Side-chain swaps in a minibinder against an archaeal exosome protein

The target is an exosome protein from a Euryarchaeota archaeon, possibly a single domain of it.

Target sequence: MADDRFTVRVHVSAVDDVTVLHEALLAWLGEVNVERTSYASHAGPTMLTLSVELRRKADLRRAWSGLDEAALNTLLAEVGERLDDEGGLHFRVDLDRLVAGSVVLAAPGAPRSAKVRCKVAVYPGQTAEERLGAMIAFALQQTR

Starting binder: MSIIEELRQMEIGESTSYGDDYSPDEVFFARDFDGLYHVFFDEKLYTFSDKEEFIRKAEEAVEEIDRRRRERRR

Predicted structure:
Amino acid sequence: MADDRFTVRVHVSAVDDVTVLHEALLAWLGEVNVERTSYASHAGPTMLTLSVELRRKADLRRAWSGLDEAALNTLLAEVGERLDDEGGLHFRVDLDRLVAGSVVLAAPGAPRSAKVRCKVAVYPGQTAEERLGAMIAFALQQTR
Amino acid sequence: MSIIEELRQMEIGESTSYGDDYSPDEVFFARDFDGLYHVFFDEKLYTFSDKEEFIRKAEEAVEEIDRRRRERRR
């Protein structure tokens, strides 16, 4: 059975305050589980990755509704161009703006971003592009 | 300015990334408070004290991402 997924990934360097980034994700996504994964080099230092995986329809709607209107309009226009081979839609959110409370698309080449992938269940007679477009359009109606 | 030129100017406390907007492929770069350089790619962390070794690894990762991108778009 195909299921819905909305995933967000953030890399945390030693100079970042992980608590600040964790709270920024909660402010956008609500009371969700934020997974911290630690990676070490043989030289000793570590790096963290913060991950969120949403599977419930209400959680996906909240995530989409958090994006600003300009981001939603851009993604709606570009759904087909942003699909991977499995029908997942990819985009990046500007990390510094997210910490400041705004969920906006990262500009091309932006140095710090949260990487997002969204895949939704597709039924016979539908395409991933149609289903994702409908989800984004619904979020746009909420921003009027 | 290219990503490599930006990395050559990376100061302590800075981080940045390079990636494909159409796949999970991404490499993350950071310079920690102790001056060490980090490359995180394919779920593996590489750490260097030497800037030129860092730049060489960064070039390899960027080129690999670009190669994967070209193969996906063919």

Every structure and outcome here comes from computer prediction, and none from experiment.

Mutant 1. The swap D20E lengthens an acidic side chain in a binder loop, where the backbone of D20 hydrogen-bonds to the target's K115. It is predicted to destabilize the complex greatly, and no reliable binding mode emerges. Since the charge is kept and the contact uses the backbone, the shorter aspartate may matter for the loop's shape.

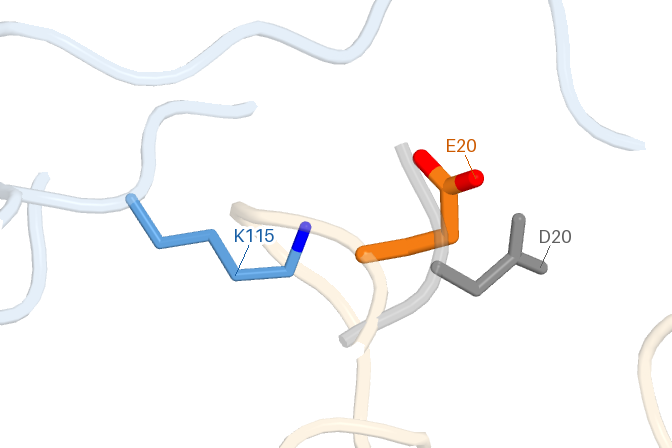
D20E overlaid on the earlier pose near K115, with the old side chain gray, the new one orange and target residues blue. Here and below, any dashes link polar atoms that lie close in one sampled model; the discussion ignores those that don't recur across predictions.

Mutant 2. In the binder's second strand, D32 rests against the target's A14, and D32N removes its charge. The mutant comes out behind in the prediction. Its placement is uncertain, and a contact with alanine does not explain why the charge should matter.

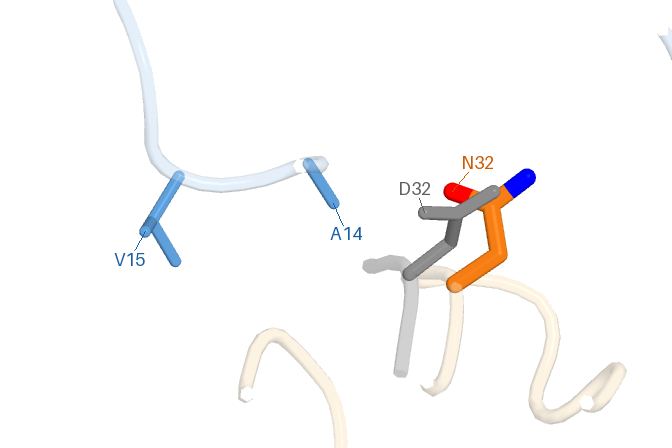
D32N beside the target's A14 and V15.

Mutant 3. E26Y, on the same strand, replaces a glutamate that forms a salt bridge with the target's R9 and lies against K115. Affinity is expected to fall. The model finds no dependable pose, probably because a neutral ring cannot replace an acid between these basic residues.

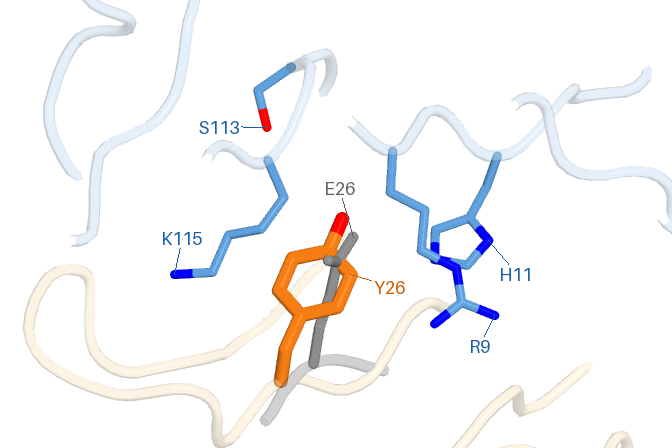
E26Y with the target's R9, H11, S113 and K115.

Mutant 4. Binder loop residue P24 touches the target's H90 and makes a backbone hydrogen bond to R9. The swap P24D is predicted to stabilize the complex, and this mutant becomes the current lead. D24 keeps the bond to R9 but leaves H90. Elsewhere the binder's S23 backbone bonds to H90, its E26 bonds to the target's H11, and its E43 meets the target's Y39. Releasing the proline may let the loop settle, and an acid plausibly suits this basic patch.

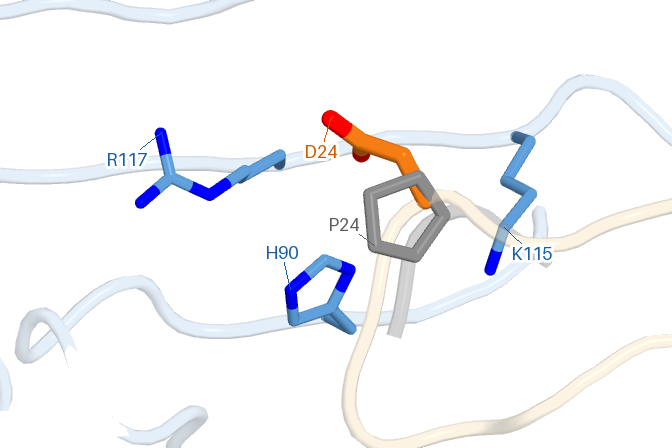
P24D near the target's H90, K115 and R117.

Mutant 5. S15Q extends a serine in the binder's first strand that only grazes the target's S13, P111 and R112. The prediction puts it behind the current lead. Q15 hydrogen-bonds to the target's S13 and D16 and leans on V15, so the new contacts do not explain the loss.

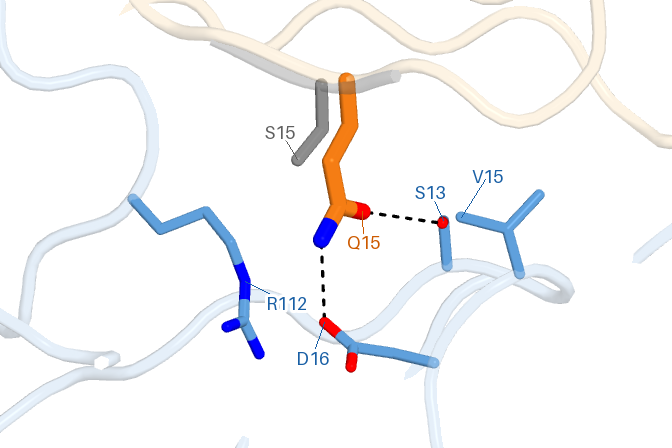
S15Q with the target's S13, V15, D16 and R112.

Mutant 6. Y22F takes the hydroxyl from a binder loop tyrosine that lies against the target's E81 and R82 and hydrogen-bonds to the E81 backbone. A large drop in affinity is expected. No convincing pose remains, suggesting that the hydroxyl helps fasten the loop to this target helix.

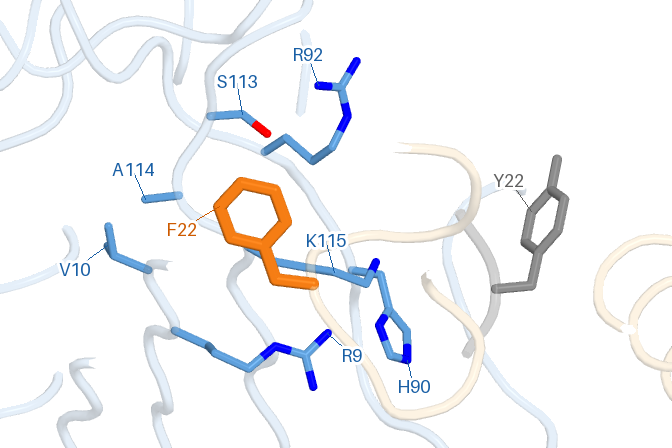
Y22F overlaid on the earlier pose, with target residues including R9, H90, R92 and K115.

Mutant 7. F40, in the binder's third strand, nestles against the target's H11, Y39 and M47, and F40Y gives it a hydroxyl. This is predicted to destabilize the complex severely. Y40 gains a hydrogen bond to Y39 but loses M47, while the binder's T16, H38 and E43 lose packing contacts too. Accommodating the polar tip probably disturbs a snug, largely nonpolar fit.

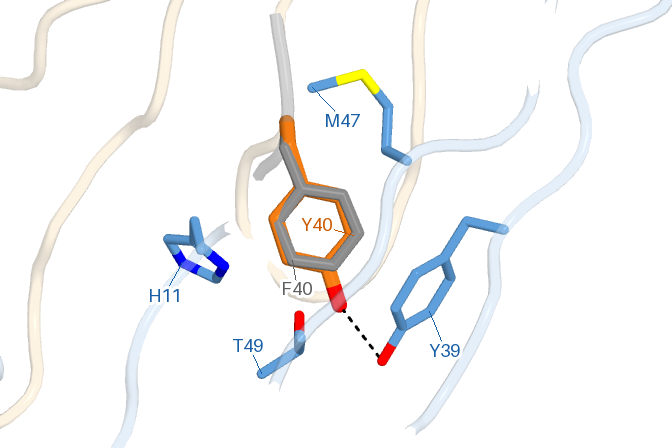
F40Y among the target's H11, Y39, M47 and T49.

Mutant 8. F33Y adds a hydroxyl to a binder loop phenylalanine that touches the target's A14 and V15. The mutant comes out about level in the prediction, so the current lead stays. Y33 keeps A14 and lets go of V15, which suggests a forgiving site.

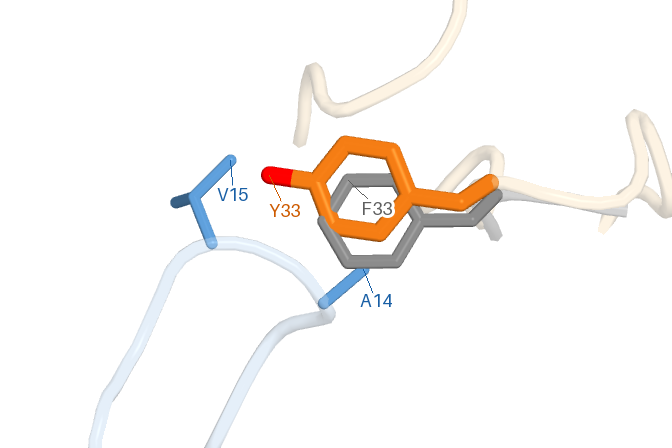
F33Y beside the target's A14 and V15.

Mutant 9. D20E is now made with P24D present, and the binder's D20 backbone still bonds to the target's K115. It comes out far behind in the prediction. Again there is no reliable pose, supporting the idea that this loop needs the shorter acid.

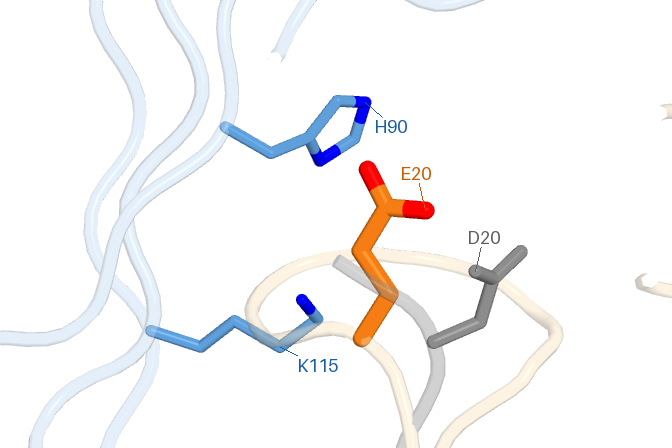
D20E overlaid on the earlier pose near the target's H90 and K115.

Mutant 10. S23D puts a charge on a binder loop residue whose backbone hydrogen-bonds to the target's H90 and K115. The swap is expected to reduce affinity sharply. The model cannot place this binder with confidence. Repulsion from the target's nearby D84 is one possibility, and a distorted loop is another.

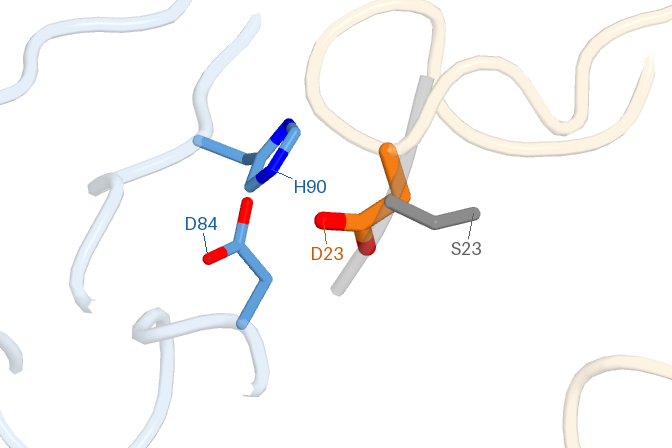
S23D overlaid on the earlier pose near the target's D84 and H90.

Mutant 11. S23R puts the opposite charge on that same serine, with its backbone bonds to H90 and K115. The complex is predicted to be destabilized. R23 reaches the target's D84 and bonds to the backbone of E81 and L83, and the binder's S17, D21 and Y22 gain hydrogen bonds. However, its D20 and D24 lose their backbone bonds to the target's K115 and R9. With both charges disfavored, a small neutral residue seems best at preserving the loop's arrangement.

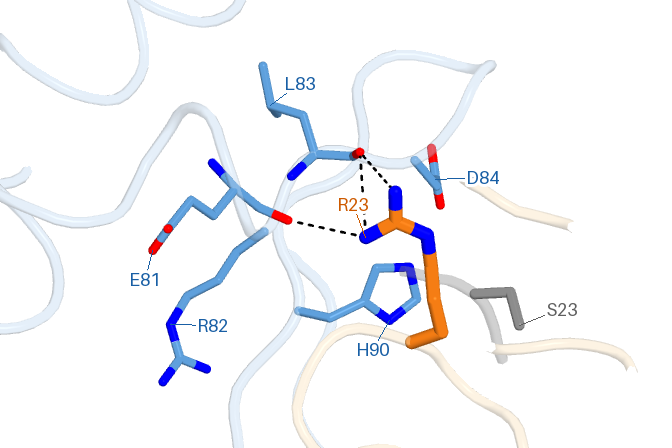
R23 of the S23R mutant with the target's E81, R82, L83, D84 and H90.

Mutant 12. A30F enlarges an alanine in the binder's second strand that has no consistent contact with the target. The mutant comes out far ahead in the prediction and becomes the current lead, carrying P24D/A30F. F30 lies against the target's S13, A14 and M47. The ring probably fills vacant space and extends the nonpolar cluster around M47, outweighing the loss of the bond from the binder's S23 to the target's H90.

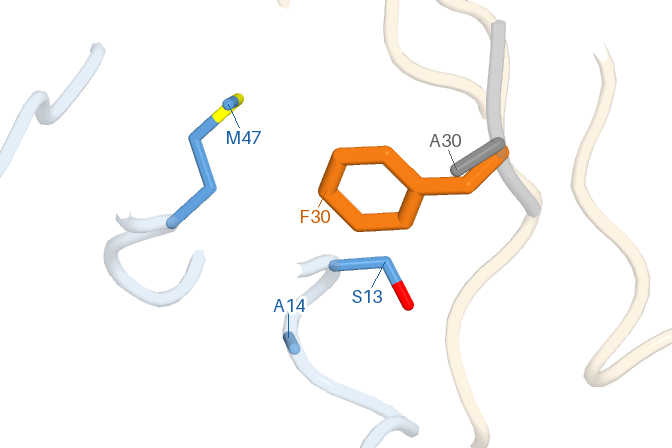
A30F with the target's S13, A14 and M47.

Mutant 13. D24S/E43V/L45Q alters the binder in separate places. D24 has a backbone bond to the target's R9, loop residue E43 touches Y39, and L45, in the fourth strand, covers Y39, A40, S41 and M47. Together the swaps are expected to reduce affinity greatly, and no trustworthy pose is found. Losing the acid or making the leucine polar could each be costly, but the effects cannot be separated.

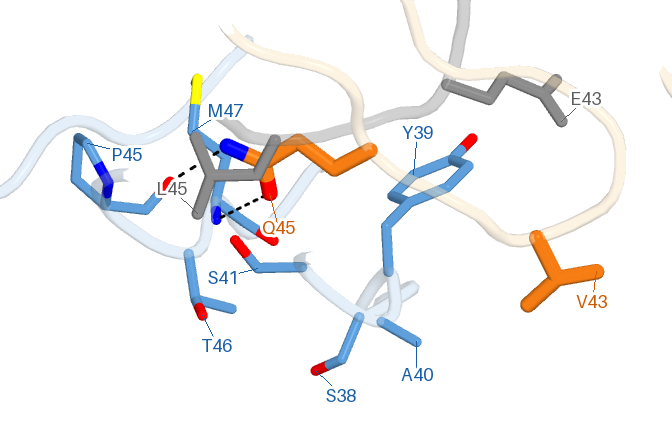
L45Q and E43V with target residues including Y39, A40, S41 and M47.

Mutant 14. In S23D/F28I/H38N, the binder's S23 starts with a backbone bond to the target's K115. Second-strand F28 contacts the target's H11, S13, M47 and R112, and third-strand H38 touches P45. The combination is predicted to destabilize the complex strongly. The binder shifts, with D23 close to the like-charged target residue E86. I28 retains only H11 and M47, while N38 still meets P45. Repulsion and reduced packing may both contribute. S23D alone fared very poorly in an earlier lead, so the other swaps cannot be judged.

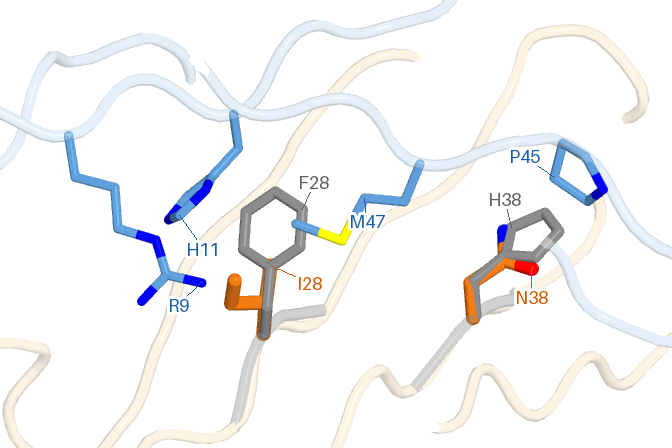
F28I and H38N with the target's R9, H11, P45 and M47, the old binder overlaid on the new pose.

Mutant 15. G19W places a large ring on the binder's first strand, where glycine makes no lasting target contact. It falls behind in the prediction. W19 lies on the target's R92, and the binder's D24 and E26 gain salt bridges to K115 and R92. Meanwhile the binder's D20 loses its bond to K115, and F30 leaves A14. In this setting the ring may disturb more than it adds.

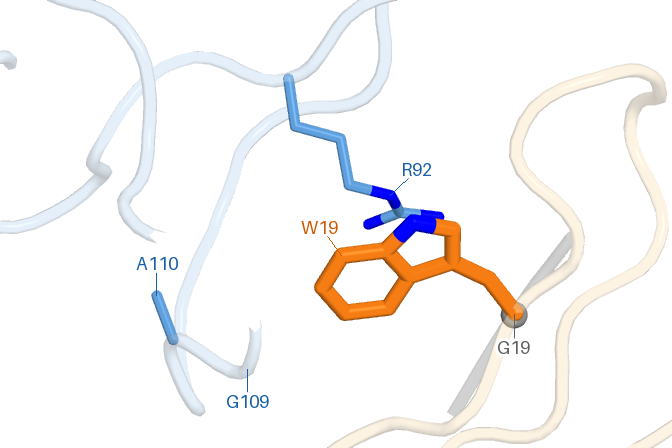
G19W near the target's R92, G109 and A110.

Mutant 16. S15Q/G19W/R31V changes the binder's S15, which now hydrogen-bonds to the target's R112, along with G19, which lacks a steady contact, and second-strand R31, which only brushes the target's V15. The set is expected to enhance affinity and becomes the current lead. Q15 bonds to the target's S13, D16 and R112. W19 lies against R92, A106, A107 and A110 and bonds to the A110 backbone, while V31 remains peripheral. The binder's S17 gains hydrogen bonds to the target's P111 backbone, and its D20 switches from K115 to R92. S15Q and G19W each lost when made alone, so the gain may depend on the combination seating the first strand better. No single swap can take the credit.

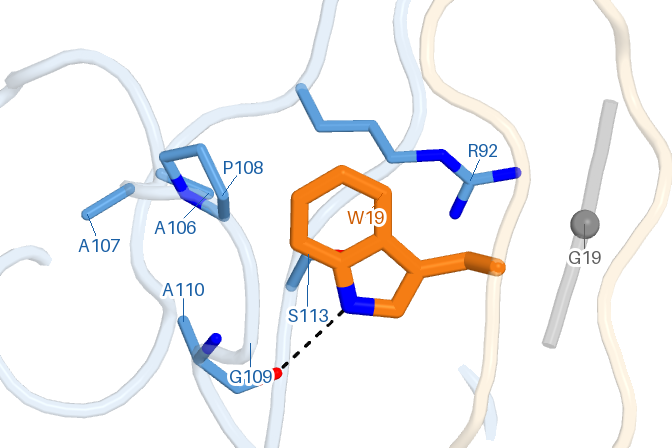
G19W within the combined mutant, with target residues including R92, A106, A107 and A110.

The best design overall is mutant 16, which carries S15Q/G19W/P24D/A30F/R31V. It comes out far ahead of the starting binder in the prediction, with a confidently modelled interface.

Final binder: MSIIEELRQMEIGEQTSYWDDYSDDEVFFFVDFDGLYHVFFDEKLYTFSDKEEFIRKAEEAVEEIDRRRRERRR

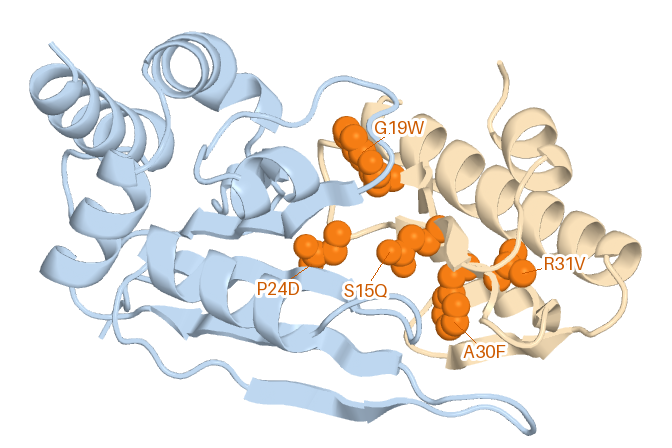
The final complex, with the target pale blue, the binder pale orange and side chains that differ from the start as orange spheres.

The predictions favor a nonpolar cluster over the target's H11, S13, Y39 and M47, supplied by the binder's F28, F30 and F40, with L45 alongside. Phenylalanine at binder position 30 gives the largest single-swap gain. Position 40 is best left without a hydroxyl, whereas position 33 accepts either ring.

Facing the target's basic R9, R92 and K115, the predictions favor acids at binder positions 24 and 26. The adjoining loop does best with aspartate at 20, tyrosine at 22 and a small neutral serine at 23. Along the first strand, Q15 and W19 are favored only as a set with V31, gripping the target's S13, D16 and the stretch from A106 to R112.

The changes to avoid, by these predictions, are a longer acid at binder position 20, loss of the hydroxyl at 22, either charge at 23, and loss of the acid at 26 or 32.